Client: A phenylalanine sits on a loop between two strands of my target, a winged helix-turn-helix domain-containing protein from Paraburkholderia atlantica.

The target sequence is MKIGDLEVVRASRVVLRSGVPVKLSNRAYDLLELLIDANGALVSTKTILTKVWPTTIVEENNIQVHIYALRRMLGQHKHLIQTSFGRGYRLALSVAPDLKNATTHRPGKRSRESNLMGIRTGISP

My starting minibinder is PPSPKEIFIMLAEKRDVKKLKEYIEKFYEKNKDDEEYVQRIFNDVIDYLYDNGGDSESQLYWAVELEKLFDELMKELRQ

Here is the predicted structure of the unmutated complex.
């Protein structure tokens, strides 16, 4: 499965960039897989805490730390992970070899190549 | 006049949690009929902090704390 310039190999729970494994904690990977499984739908912070940290009490801080790690991994595609404050997170799936080209226009569009708002040229001017 | 994004960034750089909470509440109350705008401003602030924090662990920690603050207050205010 492809996300931006990354390949997710679910069978081995690894993320590759150009065939090279990206360093990612088990929690960050679990979070990524949860967002992938939601198929672009919002995943609530409560669901994330329950699924990724079923026995841990330090919940909210851990989510944002791992969201940060995922965004750094995504680099120029970091806006594919979108925050809905007070609600949760989602992964806007817009790039996959045979996934339907999200002709539904992804978040990447209104989000864009660089910032959330932004068309780089169109953050405008 | 400074935009809401600029005000949030200024308060965030000062790490003024009390004023951040106050401004979040005023900003949300004024703009709550445009949830997408509120979300966009919060995300822009967080993006700015991540992009301009460098590799400083203290600044990363603060950006993470601010994201948490936005999330917690939005849960409360939206109710």
């Amino acid at each position: 499965m492809k996300i931006g310039d990354l390949e997710v190999v679910r069978a081995s729970r690894v993320v590759l960039r150009s065939g090279v494994p990206v360093k990612l904690s088990n929690r960050a990977y679990d979070l990524l897989e949860l967002l992938i499984d939601a198929n672009g739908a919002l995943v609530s912070t409560k669901t994330i805490l329950t699924k990724v940290w079923p026995t841990t009490i330090v919940e909210e801080n851990n989510i944002q730390v791992h969201i940060y790690a995922l965004r750094r991994m995504l680099g120029q595609h970091k806006h594919l992970i979108q925050t809905s404050f007070g609600r949760g997170y989602r992964l806007a799936l817009s790039v996959a070899p045979d996934l339907k080209n999200a002709t539904t226009h992804r978040p990447g569009k209104r989000s864009r190549e660089s910032n959330l708002m932004g068309i780089r040229t169109g953050i405008s001017p | 006049p400074p935009s809401p994004k600029e005000i949030f960034i200024m308060l965030a750089e000062k790490r003024d949690v009390k004023k951040l909470k106050e401004y979040i509440e005023k900003f949300y109350e004024k703009n709550k009929d445009d949830e997408e705008y509120v979300q966009r401003i919060f995300n822009d602030v967080i993006d700015y902090l991540y992009d301009n924090g460098g590799d400083s662990e203290s600044q990363l920690y603060w950006a993470v704390e601010l994201e948490k603050l936005f999330d917690e207050l939005m849960k409360e205010l939206r109710q």

How do they meet?

Consultant: All structures and outcomes here are computed, and none has been checked by experiment. That residue is the target's Phe85, and the binder's third and fourth helices surround it with Gln39, Phe42, Asn43, Ile46, Phe70 and Met74. They also reach the target helix carrying Gln64, Tyr68 and Arg71. Each round changes the working design, meaning the best binder so far.

Client: With D47E and R78N, does the binder hold on as well as before?

Consultant: Yes, about as well, by prediction. Binder Arg78 hydrogen-bonds to the backbone of target Phe85 and Gly86, but lies against the likewise positive Arg87. Asn78 gives up both bonding and repulsion, which may offset each other. Glu47 finds no lasting partner. The working design stays.

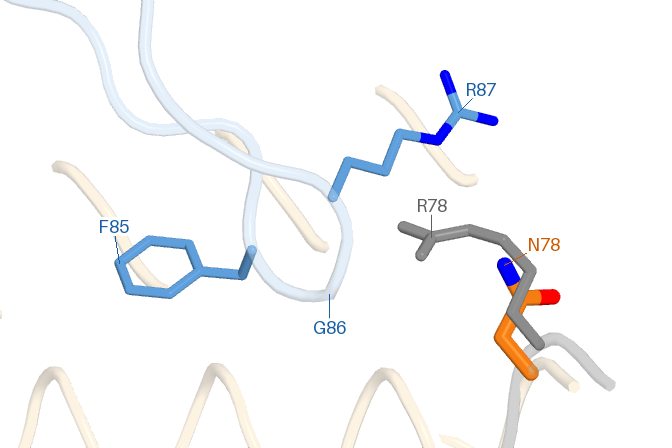
R78N beside Phe85, Gly86 and Arg87, with the old side chain gray, the new one orange and target residues blue. In every panel, a dashed line is a polar contact in that particular model; a bond that most other predictions lack is treated as absent in the text.

Client: Do R40E and E67F enhance binding?

Consultant: No, predicted binding is diminished. Binder position 40 makes no regular contact either way. Glu67 forms a salt bridge with target Arg71 and a hydrogen bond to Thr83. Phe67 loses both while reaching target Ile67 and Tyr89, so a rigid ring may fit this partly polar spot poorly.

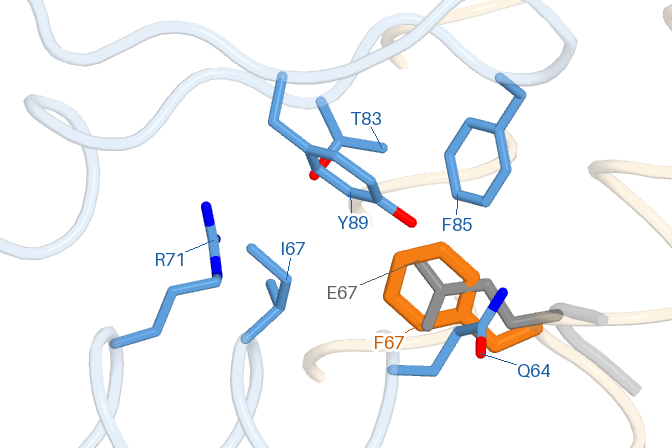
E67F among target Gln64, Ile67, Arg71, Thr83, Phe85 and Tyr89.

Client: Say we put in V64F and E65K. Gain, loss or no real change?

Consultant: A large predicted loss, with no reliable binding arrangement. Binder Val64 rests against target Gln64 and Val65, where a phenyl ring might be too big. Glu65 only grazes target Asn61, but its charge reversal could also contribute.

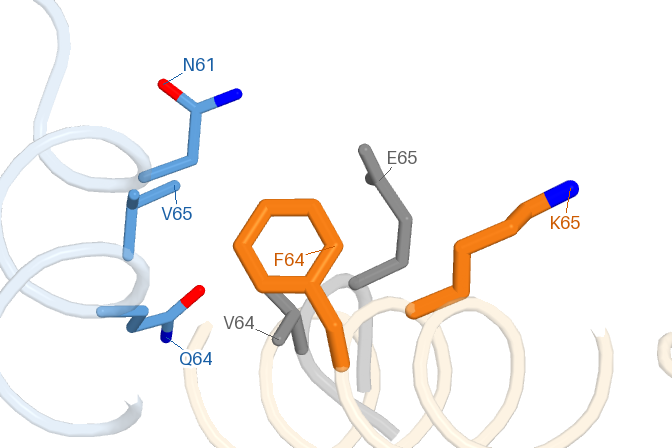
V64F and E65K near target Asn61, Gln64 and Val65.

Client: Are D47R and E67F an improvement or a regression?

Consultant: A predicted regression. Binder Arg47 merely brushes target Ser124, while Phe67 again trades polar bonds for packing. Two setbacks with different partners make the ring the likelier cause.

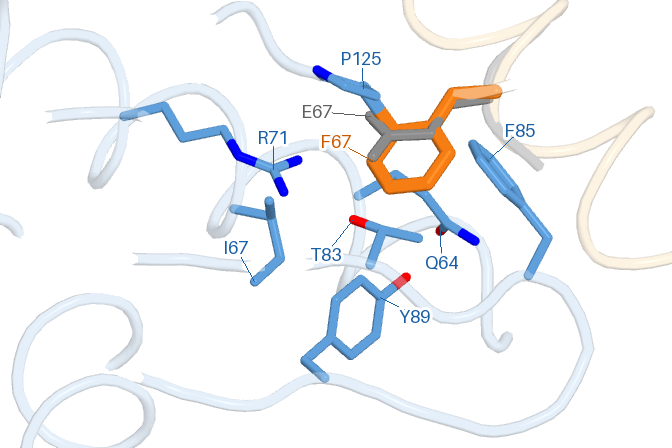
E67F with target Gln64, Ile67, Arg71, Thr83, Phe85 and Tyr89.

Client: Are Y50R and K68Y tolerated without loss of affinity?

Consultant: No, predicted affinity falls sharply, and no convincing complex emerges. The binder gives up Tyr50, which lies against target Tyr68, and Lys68, which hydrogen-bonds to target Asn61. Arginine may be a poor substitute in that aromatic pairing, though either change could be responsible.

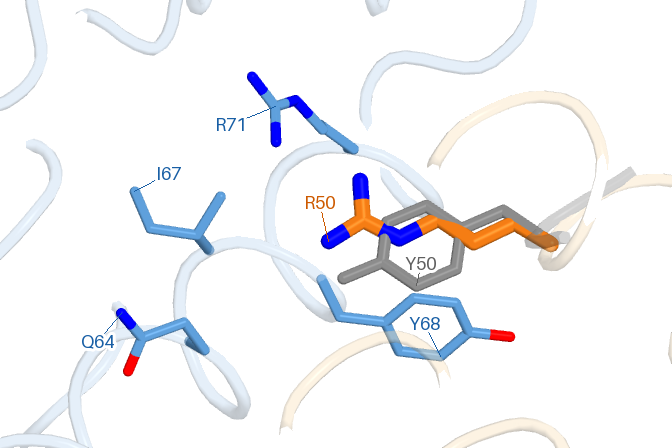
Y50R laid onto the earlier design's pose, near target Gln64, Ile67, Tyr68 and Arg71.

Client: Which binds more tightly, the working design or a variant with E67M and R78E?

Consultant: Neither; the predictions look equivalent, so the working design stays. Binder Met67 packs against target Gln64, Ile67 and Phe85, while binder Asp47 takes up a salt bridge with Arg71. Glu78 pairs with target Arg87. Glu67's polar bonds therefore seem replaceable, at least with this compensation and a flexible substitute.

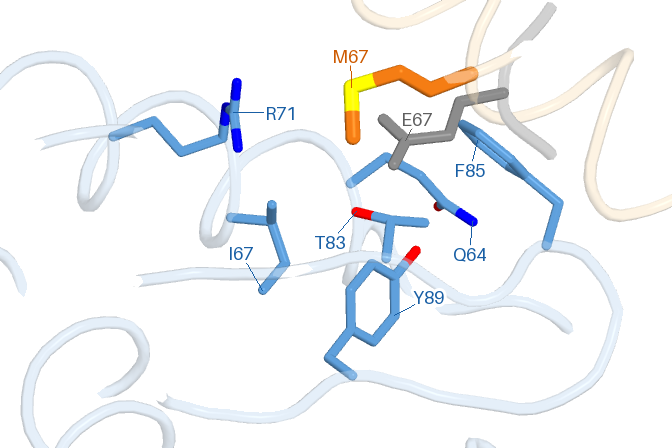
E67M among target Gln64, Ile67, Arg71, Thr83, Phe85 and Tyr89.

Client: Does the binder keep its hold with D47E and L60F?

Consultant: Yes, the predicted hold is similar, and neither change is kept. The binder repositions, but Phe60 meets target Tyr68 as leucine does, and Glu47 still only skims target Lys78. The larger side chains find no new partners.

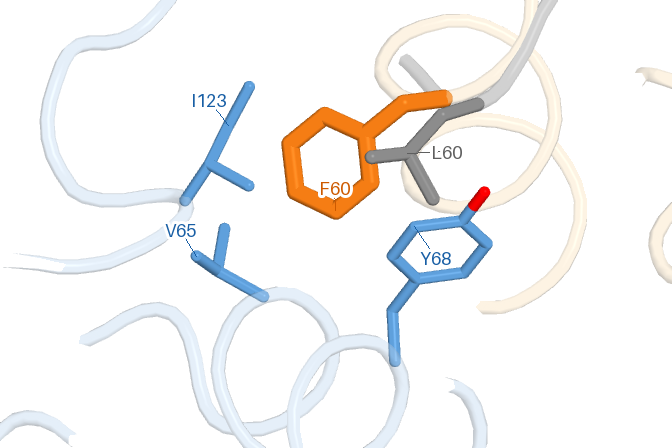
L60F near target Val65, Tyr68 and Ile123, with the old binder laid onto the new pose.

Client: Is binding enhanced by F42I and N43R?

Consultant: No, it is predicted to weaken. Binder Ile42 still touches target Phe85, though without an aromatic face. Arg43 keeps the hydrogen bond to the backbone of target Thr83 but leaves Phe85. A poorer fit around that ring is plausible, with the blame unresolved.

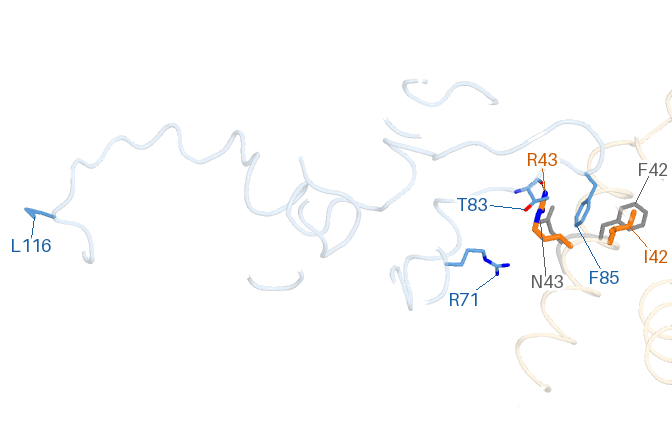
F42I and N43R near target Arg71, Thr83 and Phe85.

Client: Suppose we introduce N43T and D71M. Gain, loss or no real change?

Consultant: A large predicted gain, and both enter the working design. Binder Asp71 offers a hydrogen bond to the backbone of target Gly86. Met71 instead nestles against target Thr45, Phe85, Gly86, Gly88 and Tyr89, with a backbone-to-backbone bond to Gly86. Glycines leave room for a flexible, nonpolar chain to lie close. Thr43 loses the bond to target Thr83 and scarcely meets Phe85, so methionine is the likelier contributor, although it is never tested alone.

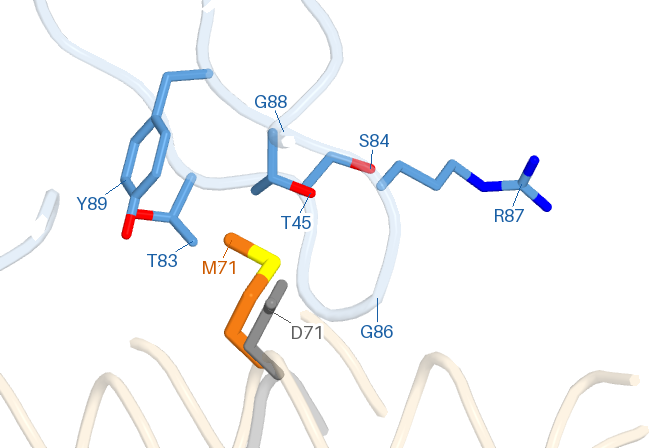
D71M beside target Thr45, Gly86, Gly88 and Tyr89.

Client: Do F42R and R78K improve on that design or set it back?

Consultant: They are predicted to set it far back, leaving no dependable pose. Binder Lys78 preserves the charge beside target Arg87, whereas Arg42 puts a charge where a ring meets target Phe85. Since position 78 accepts other substitutions, I suspect F42R.

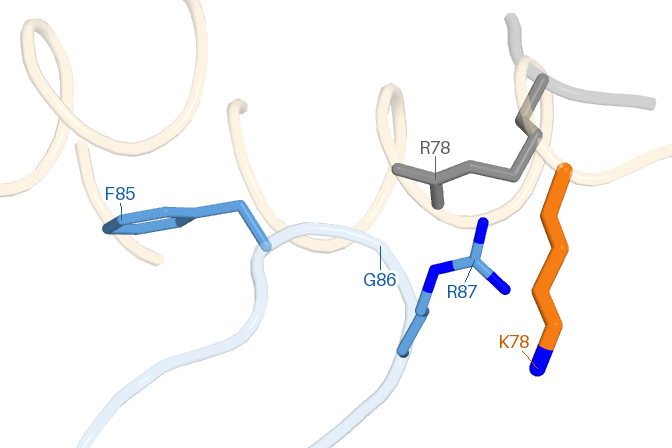
R78K laid onto the earlier design's pose, near target Phe85, Gly86 and Arg87.

Client: Can the binder take Y50F and V64I without losing affinity?

Consultant: Yes, predicted affinity even improves, and both join the working design. The partners are unchanged: binder Phe50 meets target Tyr68, and Ile64 meets target Gln64, Val65 and Tyr68. Isoleucine's extra carbon may fill that patch more snugly, or shedding the hydroxyl may help. The contacts alone don't settle it.

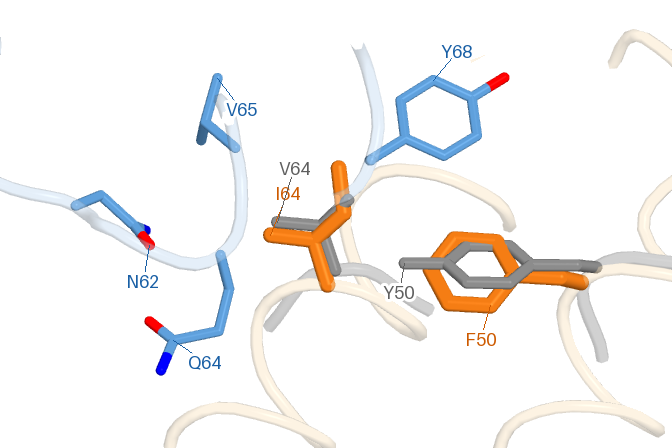
V64I and Y50F near target Asn62, Gln64, Val65 and Tyr68.

Client: Compare F50Y plus K68A with the working design. Which binds more tightly?

Consultant: The working design, by prediction. Binder Tyr50 touches target Tyr68 and Lys78, and Ala68 still meets target Gln64. But the binder shifts, breaking Glu65's hydrogen bond to target Asn62 and Met71's backbone bond to target Gly86. Lysine's long chain may help keep it seated.

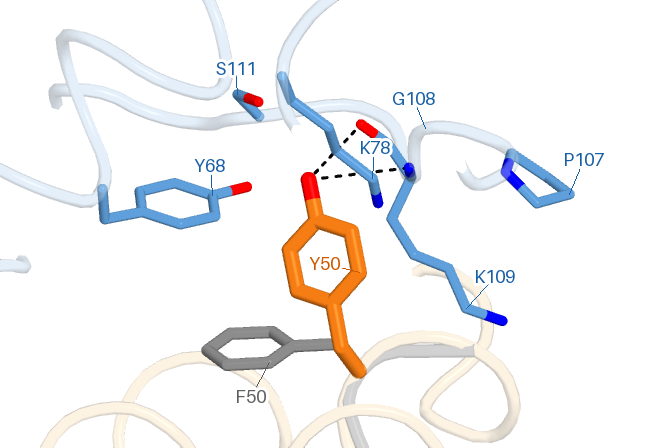
F50Y near target Tyr68 and Lys78, with the old binder laid onto the new pose.

Client: Does a variant with D47K and K75E hold on as well?

Consultant: Yes, it is modelled as roughly equal, so the working design stays. Binder position 47 remains unengaged. Glu75 keeps lysine's contact with target Gly86 and adds a hydrogen bond to Thr45, while Met71's backbone bond goes. Neither position appears to demand a particular charge.

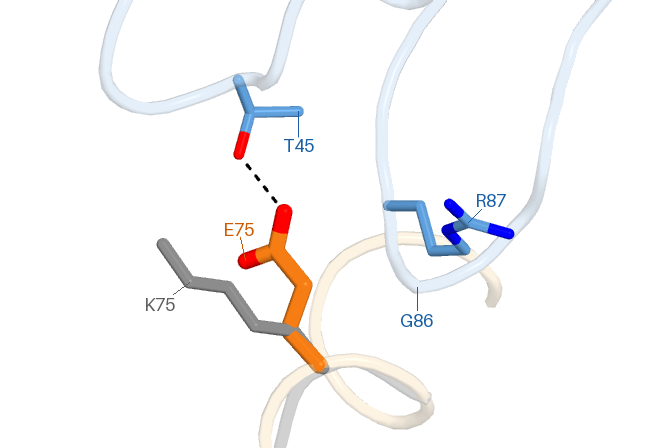
K75E near target Thr45, Gly86 and Arg87, with the old binder laid onto the new pose.

Client: Would E67W and K68E enhance binding?

Consultant: No, predicted binding is greatly diminished, with no trustworthy pose. In the working design, binder Glu67 bonds to target Arg71, Thr83 and Tyr89, and Lys68 leans on target Gln64. Tryptophan may crowd that space, as phenylalanine perhaps does, but losing the lysine could matter too.

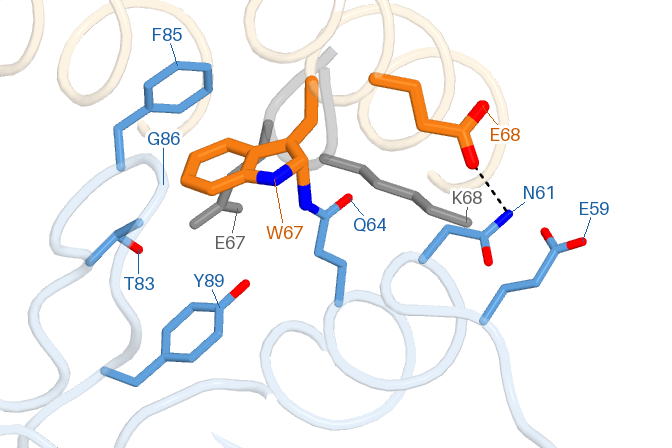
E67W and K68E near target Asn61, Gln64, Thr83, Phe85 and Tyr89.

Client: Say we make F50Y and R78L. Gain, loss or no real change?

Consultant: No real predicted change, and neither is adopted. The pose moves, Tyr50 stays against target Tyr68, and Leu78 lies on target Gly86 and Arg87 without repulsion. Binder Glu35 also pairs with Arg87. Unless these effects mask a cost, the hydroxyl matters little, which points to V64I for the earlier gain.

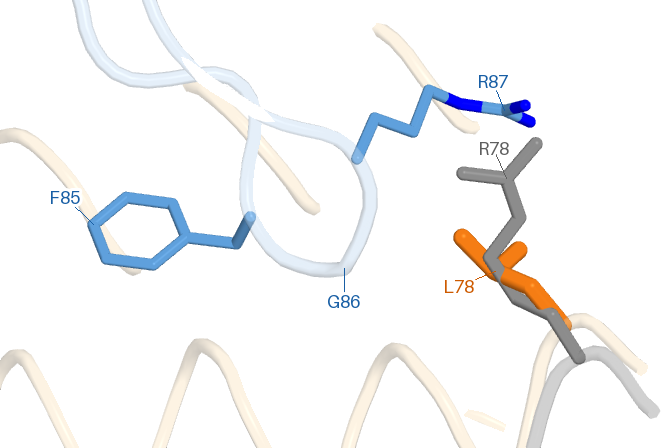
R78L near target Phe85, Gly86 and Arg87, with the old binder laid onto the new pose.

Client: Are K68A and R78G a step forward or back?

Consultant: A step back in the prediction. Binder Gly78 leaves target Arg87, and glycine may loosen the helix. Ala68 touches target Asn61 and Gln64, but the binder again shifts and loses its bonds to target Asn62 and Gly86. That repetition implicates K68A.

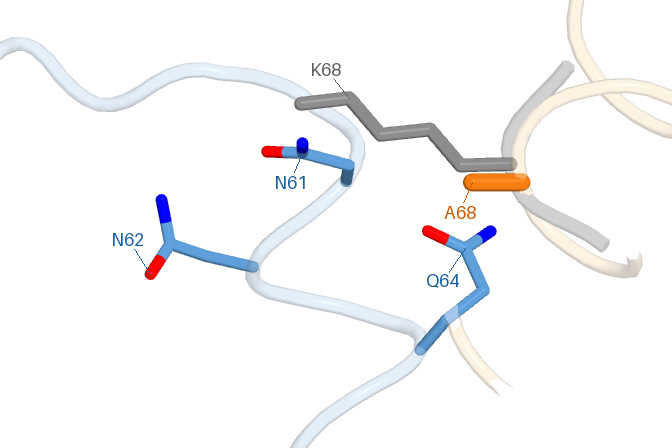
K68A near target Asn61, Asn62 and Gln64.

Client: Does affinity survive Q39V and M74S?

Consultant: No, much of it is predicted to go. Binder Val39 cannot reproduce glutamine's hydrogen bond to the backbone of target Phe85, and loses contact with Ser84. Ser74 still touches Phe85 but offers little nonpolar surface, and binder Ile46 comes off the ring as the pose changes. Together they probably loosen its enclosure.

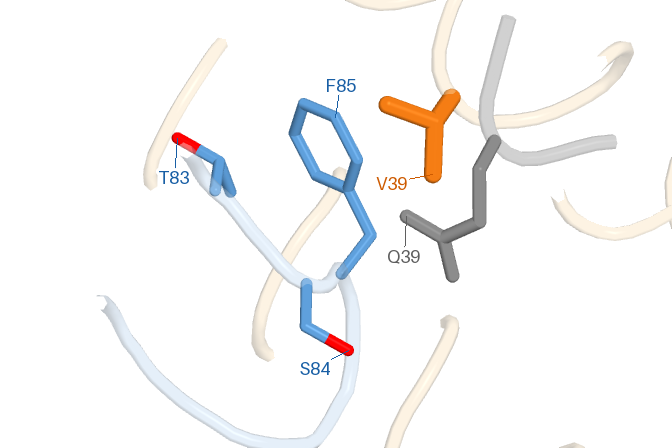
Q39V beside target Thr83, Ser84 and Phe85.

Client: Which binds more tightly, a variant with D51L and K68N or the working design?

Consultant: The working design, by a wide predicted margin. Binder Leu51 forfeits aspartate's salt bridge with target Lys78. Asn68 hydrogen-bonds to target Gln64, yet the binder shifts, Glu65 loses target Asn62, and binder Glu72 nears the similarly negative target Glu60. Either change could account for the drop.

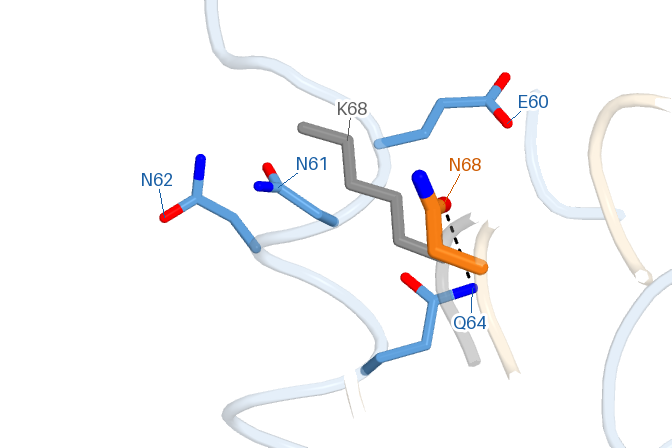
K68N near target Glu60, Asn61, Asn62 and Gln64.

Client: So which design comes out best?

Consultant: The one carrying N43T, Y50F, V64I and D71M. Its modelled interface is confident, and it is predicted to bind far better than the start.

Its sequence is PPSPKEIFIMLAEKRDVKKLKEYIEKFYEKNKDDEEYVQRIFTDVIDYLFDNGGDSESQLYWAIELEKLFMELMKELRQ

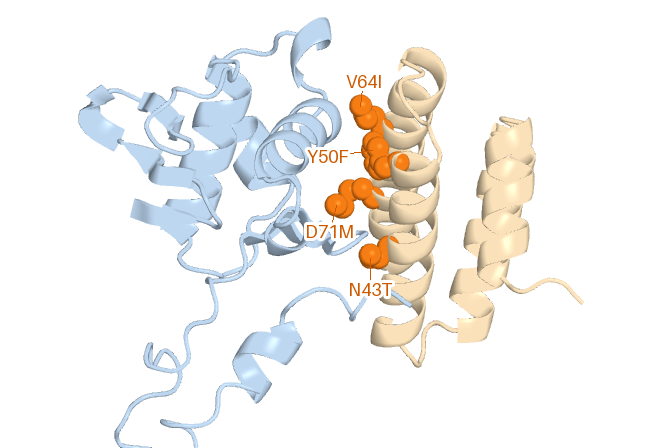
The final complex, with the target pale blue, the binder pale orange and side chains that differ from the start as orange spheres.

Client: What does this target want from a binder?

Consultant: The predictions favor enclosing target Phe85 with binder Phe42, Ile46, Phe70 and Met74, with Gln39 bonding to its backbone and a flexible, nonpolar Met71 lying along the glycine-rich stretch that follows. Against the target helix, they favor an aromatic at binder position 50, a branched isoleucine at 64 and a hydrophobic residue at 60, all meeting Tyr68.

Among the binder's charges, they support keeping Asp51 opposite target Lys78, and Lys68, since every variant replacing it fares worse. Glu67 suits target Arg71, Thr83 and Tyr89, though methionine can pass. Binder positions 47, 75 and 78 look more permissive.

Because the changes come in pairs, individual blame remains an inference, but the predictions argue against aromatics at binder positions 64 and 67, arginine at 42 or 50, and shrinking the side chains around target Phe85.